The starting design is a 91-residue helical minibinder that lies against loops of its target, a cysteine-rich CPCC domain-containing protein from Bacillota.

Target sequence: MKRIKCPCCGYYTIESEDEVIADICGVCFWQYDWIAQKYPDKIIGPNKISLNEATKNYKQHNISDLRFKNEKYTRNPLPEELPQNNE

Starting binder sequence: SEAERFAEKLKLFVAMQAHDFSDSQKRIAERFLRELDGALEEYKRRVARGESERESFREFLESAKRLVPLLKSVPSLAELLSKAIDRKLAN

Structure prediction before any mutation:
């Protein structure tokens, strides 16, 4: 399976670019959205915040959106999801 | 395994929508997740017994699909999960 970089946390957690069944990053809880990547300062798509804001939240709080601050289903990246194993 | 990765993705879909659920919907979601874990454990037992990984995964997907009606009170989530499962069954 090809691994795709999550644009929010930078780990290779995304397994599909399907826009109907938008994949969710298991590390930062960002839902994959091609349009949000193209316009990173805009609030467009399912995440309800911009990609730039989500990236800031991840760096400060380990989650893409503070609405999810108590989310228990996120995890640390797996070895195969690390950039050094995919770049 | 592919089954463990897909089960994780189903859990993430449930978890994301559960932030908006009522208490009764959260209890239904928790039951769904427990039953899904049970189906995944049966998959692991089948593979450990030497059964086909591909056939065991198909049985896992069918089991997961039979659990979707538990989520009838949250129809948008039920529809999303059904679509995700059906796409995996098609491949």
């Amino acid at each position: 399976m090809k691994r795709i970089k999550c644009p929010c946390c930078g780990y290779y957690t995304i397994e599909s670019e399907d826009e109907v069944i938008a994949d969710i990053c298991g590390v930062c809880f960002w839902q994959y959205d091609w349009i949000a990547q193209k316009y990173p300062d805009k609030i467009i798509g399912p995440n309800k915040i911009s990609l730039n804001e989500a990236t800031k939240n991840y760096k400060q709080h380990n989650i893409s959106d503070l609405r999810f601050k108590n989310e228990k289903y996120t995890r640390n990246p797996l070895p195969e999801e690390l950039p050094q194993n995919n770049e | 395994s592919e089954a463990e990765r897909f089960a994780e993705k189903l859990k993430l879909f449930v978890a994301m929508q559960a932030h908006d659920f009522s208490d009764s919907q959260k209890r239904i979601a928790e039951r769904f997740l427990r039953e899904l874990d049970g189906a995944l454990e049966e998959y692991k037992r089948r593979v450990a017994r030497g059964e086909s990984e591909r056939e065991s995964f198909r049985e896992f997907l069918e089991s997961a699909k039979r659990l979707v009606p538990l989520l009838k009170s949250v129809p948008s989530l039920a529809e999303l999960l059904s679509k995700a499962i059906d796409r995996k069954l098609a491949n």

All structures and binding effects here are predictions from computer-built interfaces, not measurements.

Binder helix 1 supplies most of the interface. Its L12, F13, A15 and M16 cover a largely hydrophobic surface that includes target I21, I24, F29 and Y73. Binder R5, E8 and K9 form salt bridges, and H19 reaches target F68 and E71. Helix 2 touches target Y73, while helix 4 rests against target I21.

## Mutant 1: E8G/F13L

Binder E8 forms a salt bridge with target R75, and F13 covers target I21, A22 and I24. After E8G/F13L, the binder is predicted to show a large loss in affinity relative to the starting design. No reliable bound arrangement emerges. Glycine may weaken the helix and leucine may cover less surface, but their effects cannot be separated.

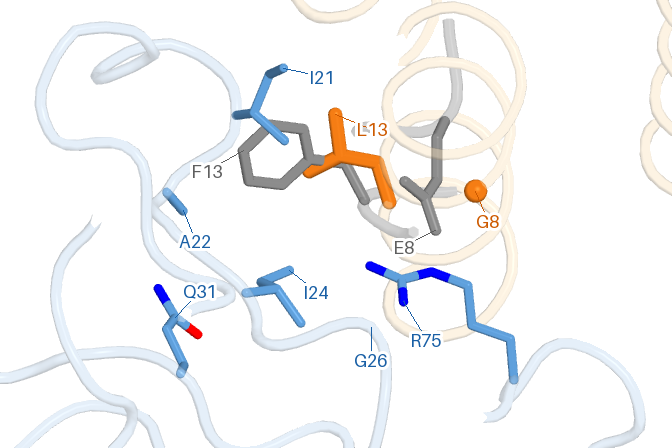
E8G/F13L near target I21, A22, I24 and R75, with old side chains gray, new ones orange and target residues blue. Each close-up shows one of several predicted models, with close polar atoms joined by dashes; the discussion ignores those that don't recur across predictions.

## Mutant 2: E8A/F13E

The same salt-bridging and hydrophobic positions now become alanine and glutamate. E8A/F13E leaves the modelled hold on the target looser than at the start. Binder A8 makes no lasting contact, while E13 touches target I21 and hydrogen-bonds to the backbone of target A22. That bond probably cannot repay the lost salt bridge, the placing of a charge on a nonpolar patch, or both.

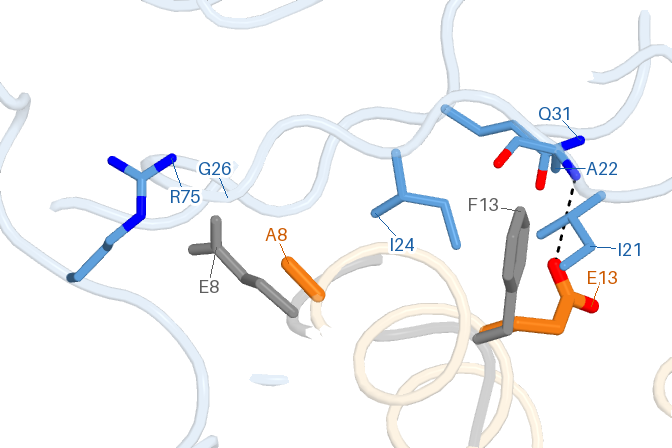
E8A/F13E near target I21, A22, I24 and R75.

## Mutant 3: L12K

Binder L12 nestles among target I24, G26, F29 and Y73. Predicted binding with L12K worsens sharply. The binder can no longer be placed with confidence, plausibly because lysine's charge would have to shed water to enter this hydrophobic site.

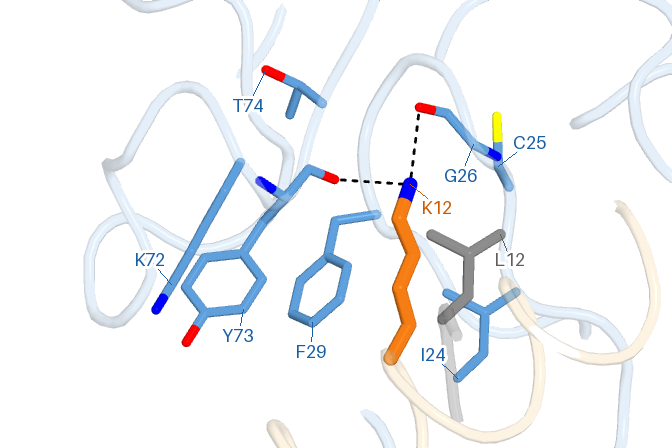
L12K among target I24, G26, F29 and Y73.

## Mutant 4: D37E

Binder D37, on helix 2, has no consistent contact with the target. The computed affinity conferred by D37E exceeds that of the starting design. E37 also lacks a stable partner here, although binder K83 now meets target V20. The contacts do not clearly explain the gain. D37E is carried forward.

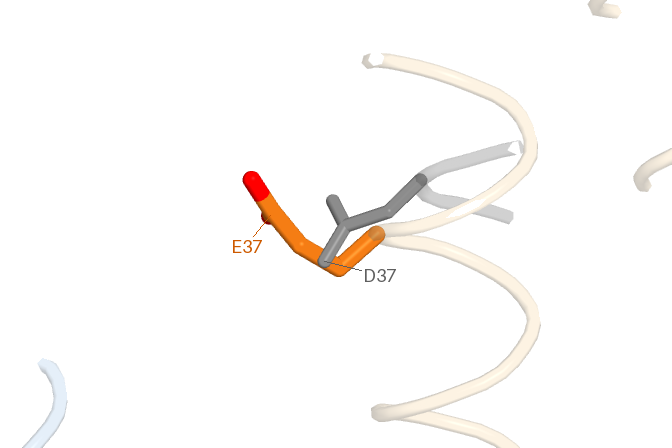
D37E, with no target residue near enough to be drawn.

## Mutant 5: L80V/L81Y

On helix 4, binder L80 now leans on target V20, and L81 grazes target I21. Against the best design so far, L80V/L81Y is predicted to make a much poorer binder. V80 still touches target V20, and Y81 settles against target I21, so the contacts leave the loss unexplained. Either edit might disturb the binder's own core.

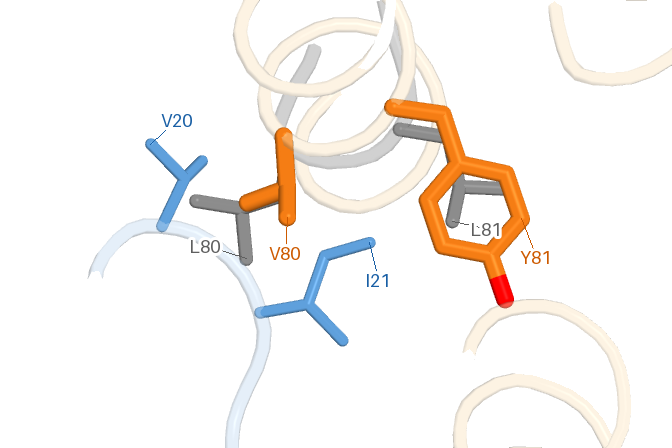
L80V/L81Y beside target V20 and I21.

## Mutant 6: L12S

Serine replaces the binder leucine lying among target I24, G26, F29 and Y73. After L12S, the binder is expected to lose a great deal of affinity relative to the best design so far. S12 reaches only target I24, and binder F13 and A15 also lose contacts. A small polar side chain apparently leaves this hydrophobic site underfilled.

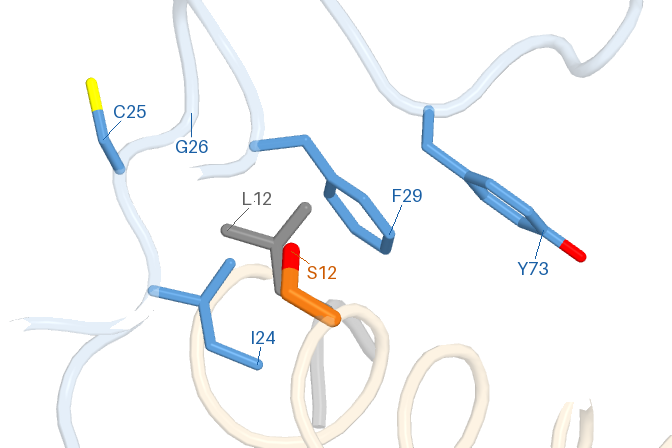
L12S among target I24, G26, F29 and Y73.

## Mutant 7: M16R

In the best design so far, binder M16 lies against target I24, F29 and F68. M16R leaves the predicted hold on the target tighter. R16 keeps those contacts and adds a hydrogen bond to the backbone of target P46. It sits near the like charge of target R67, which now forms a salt bridge with binder D20. Arginine's hydrocarbon stem probably stands in for methionine while its tip adds a polar anchor. M16R is carried forward.

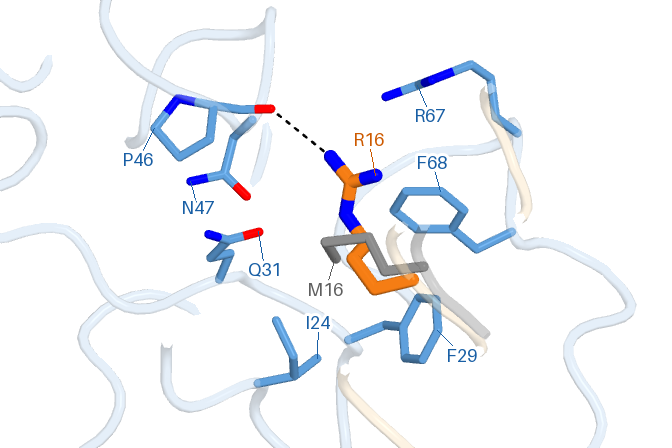
M16R with target I24, F29, P46, R67 and F68.

## Mutant 8: A15M

Binder A15 sits against target F29 and Y73. Modelled binding with A15M worsens. M15 retains only target Y73, binder L12 loses that same residue, and binder H19 loses its hydrogen bond to target E71. The larger side chain seems to pry apart a close fit.

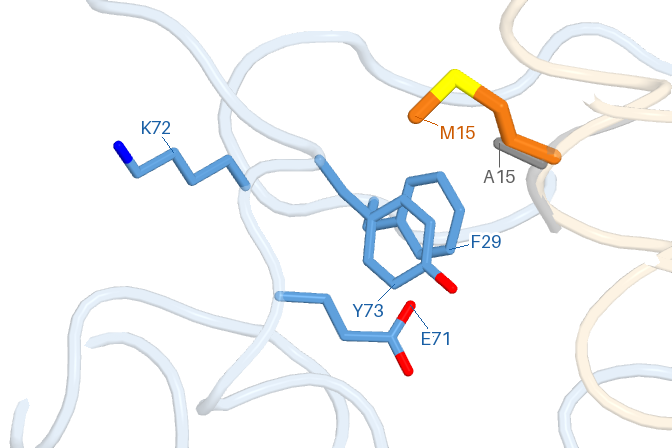
A15M beside target F29, E71 and Y73.

## Mutant 9: K11R/E59R

Neither binder K11, on helix 1, nor E59, on helix 3, regularly touches the target. The predicted affinity conferred by K11R/E59R roughly equals that of the best design so far. R11 reaches target Y73, R59 finds no partner, and binder R87 loses a hydrogen bond to the backbone of target D18. These changes may cancel, and neither edit is kept.

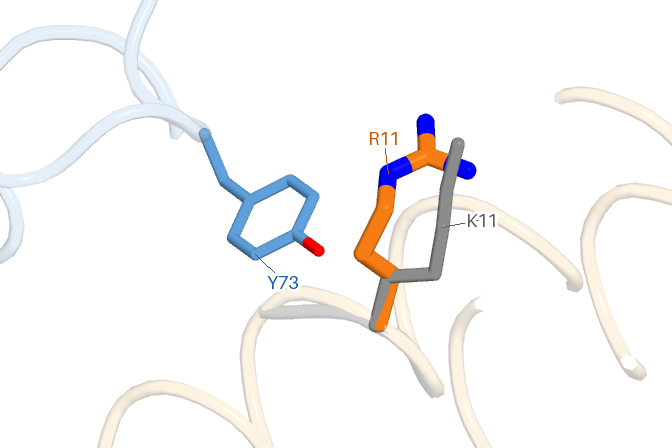
K11R beside target Y73.

## Mutant 10: K11R

Binder K11, which lacks a steady target partner, now changes alone. Against the best design so far, K11R is predicted to leave binding essentially unchanged. The same contact with target Y73 appears and the same bond to target D18 disappears, suggesting that E59R was also close to neutral. K11 stays.

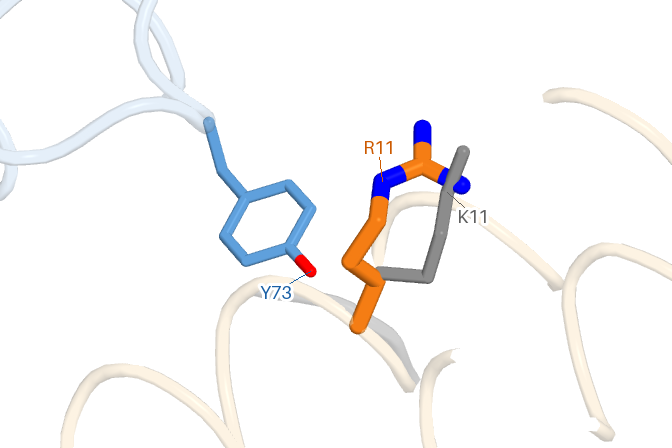
K11R alone, beside target Y73.

## Mutant 11: H19Y/K83Q

Binder H19 touches target F29 and F68 and hydrogen-bonds to target E71, while binder K83 only brushes target V20. After H19Y/K83Q, the binder shows a computed gain in affinity over the best design so far. Y19 preserves histidine's interactions and also lies along target E71, and Q83 rests against target V20. A closer fit at either site could be responsible. Both edits are carried forward.

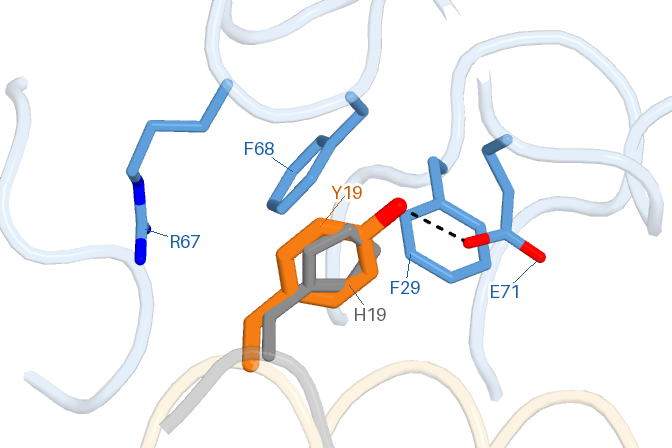
H19Y among target F29, R67, F68 and E71.

## Mutant 12: Q17F

Binder Q17 hydrogen-bonds to target Q31. Q17F leaves the predicted hold far looser than in the best design so far. F17 makes no lasting target contact, and binder K9 and A84 lose touch with target I21 and V20, respectively. The ring probably sacrifices a useful polar pairing without finding a surface to cover.

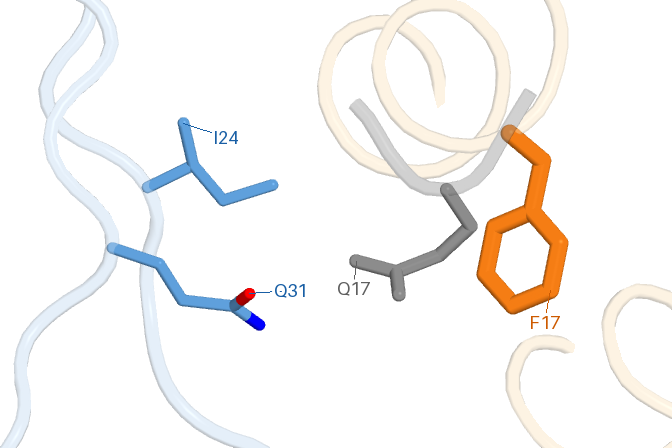
Q17F near target I24 and Q31.

## Mutant 13: Y19D

Binder Y19 lies against target F29, F68 and E71, hydrogen-bonding to the last. Computed binding with Y19D worsens greatly. The binder shifts on the target, and D19 keeps target F68 while forming a salt bridge with target R67. That charge pair appears to be a poor substitute for the ring and its hydrogen bond.

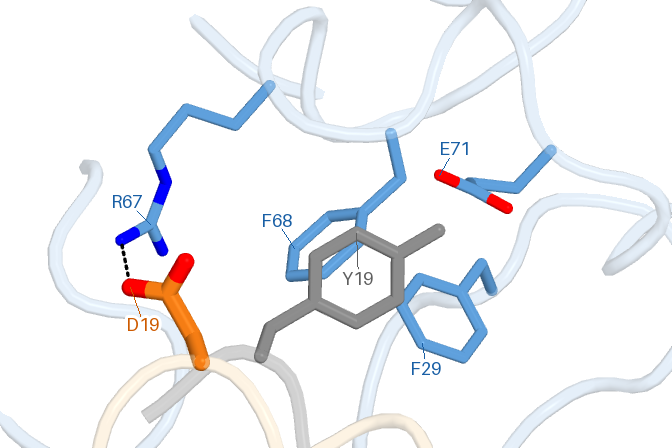
Y19D among target F29, R67, F68 and E71.

## Mutant 14: F13Y

Binder F13 covers target I21, A22 and I24. The affinity expected with F13Y about equals that of the best design so far. Y13 covers the same residues, suggesting that the ring does the work and the hydroxyl is merely tolerated. F13 stays.

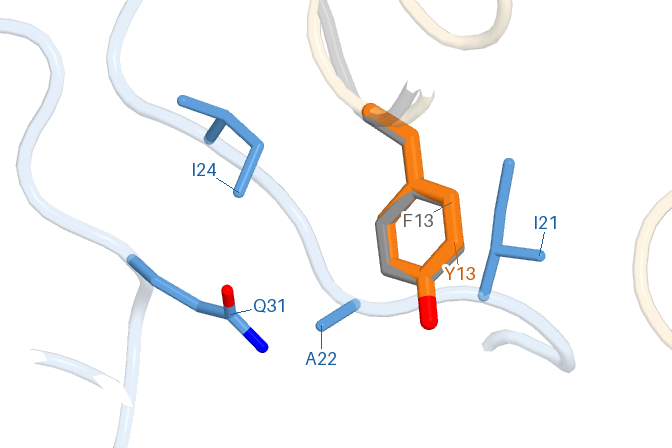
F13Y against target I21, A22 and I24.

## Mutant 15: R5K/L12I

Binder R5 touches target M1 and pairs with target E15, while L12 fills the site lined by target I24, G26, F29 and Y73. Against the best design so far, R5K/L12I is predicted to give a poorer binder. K5 only skims its former partners, and I12 loses target G26 and Y73. Lysine's shorter reach, isoleucine's different branching, or both may be the cause, even though charge and hydrophobicity are conserved.

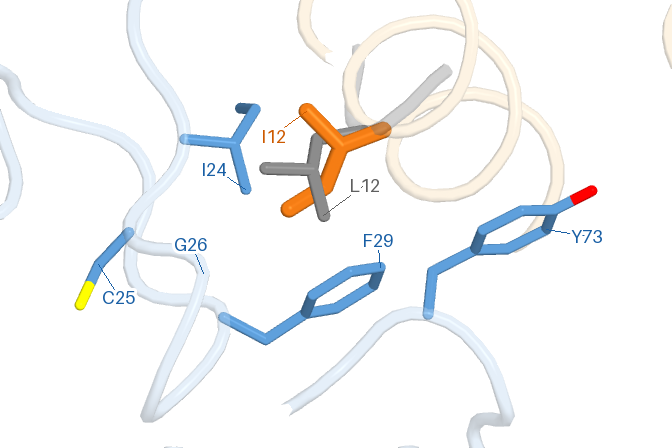
L12I among target I24, G26, F29 and Y73.

## Mutant 16: Y19N/D20Y

Binder Y19 engages target F29, F68 and E71, and binder D20 pairs with target R67. After Y19N/D20Y, the binder shows a large predicted loss in affinity relative to the best design so far. N19 keeps only target F68, and Y20 makes just glancing contacts. Losing the ring at one position and the salt bridge at the next could both contribute.

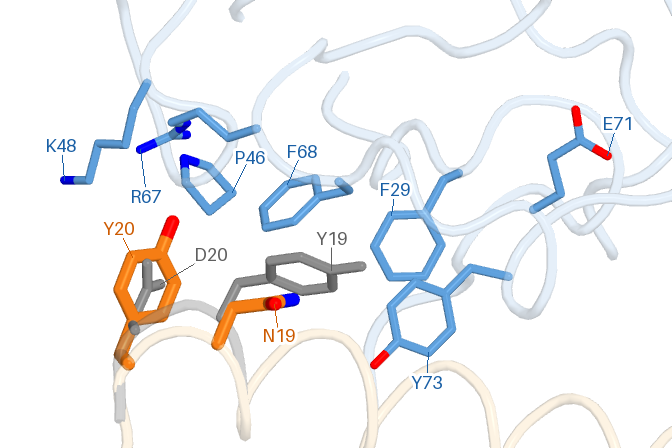
Y19N/D20Y near target F29, P46, K48, R67, F68 and E71.

## Mutant 17: R87K

Binder R87 now only grazes target D18, E19 and V20. R87K leaves the modelled hold on the target about as it was. K87 grazes the same residues, and binder E37 gains a contact with target Y73. Either positive side chain seems acceptable at this edge, and the edit is not kept.

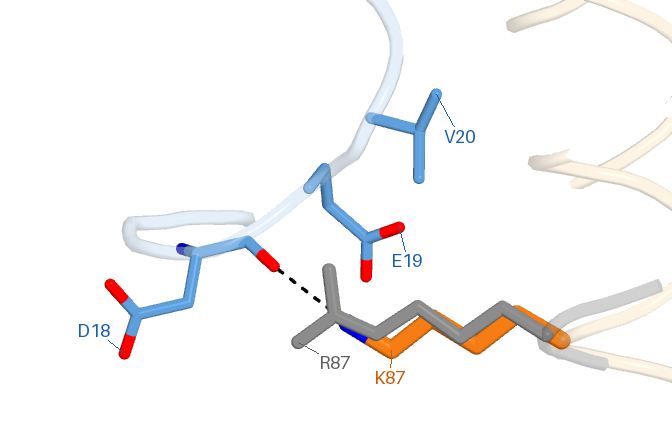
R87K beside target D18, E19 and V20.

## What the target wants

The best design overall is D37E/M16R/H19Y/K83Q. It is predicted to bind far better than the starting design, and its interface is modelled with confidence.

Final binder sequence: SEAERFAEKLKLFVARQAYDFSDSQKRIAERFLRELEGALEEYKRRVARGESERESFREFLESAKRLVPLLKSVPSLAELLSQAIDRKLAN

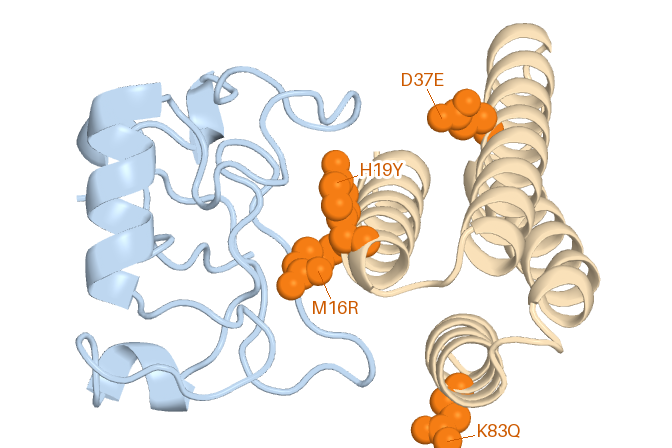
The final complex, with the target pale blue, the binder pale orange and side chains that differ from the start as orange spheres.

The predictions favor a helix that fits closely over target I21, I24, F29 and Y73. On the binder, that means leucine at position 12, phenylalanine or tyrosine at 13, and a small residue at 15. Farther along, they favor side chains that combine nonpolar surface with a hydrogen bond: arginine at 16, reaching the backbone of target P46, and tyrosine at 19, reaching target E71. Tyrosine's gain is seen only together with binder Q83.

Polar pairs surround this center: binder Q17 with target Q31, and binder R5, E8, K9 and D20 with target E15, R75, D23 and R67, respectively. Glutamate is favored over aspartate at binder position 37 and hydrogen-bonds to target Y73 in the final model, although that bond is absent when the edit first appears. Binder positions 11 and 87 accept either lysine or arginine.

The predictions argue against a charged or small polar residue at binder position 12, added bulk at 15, a nonpolar ring at 17, and removal of the ring at 19. The paired edits at 8 and 13, at 5 and 12, and at 80 and 81 are also disfavored, though the share of each edit remains unknown.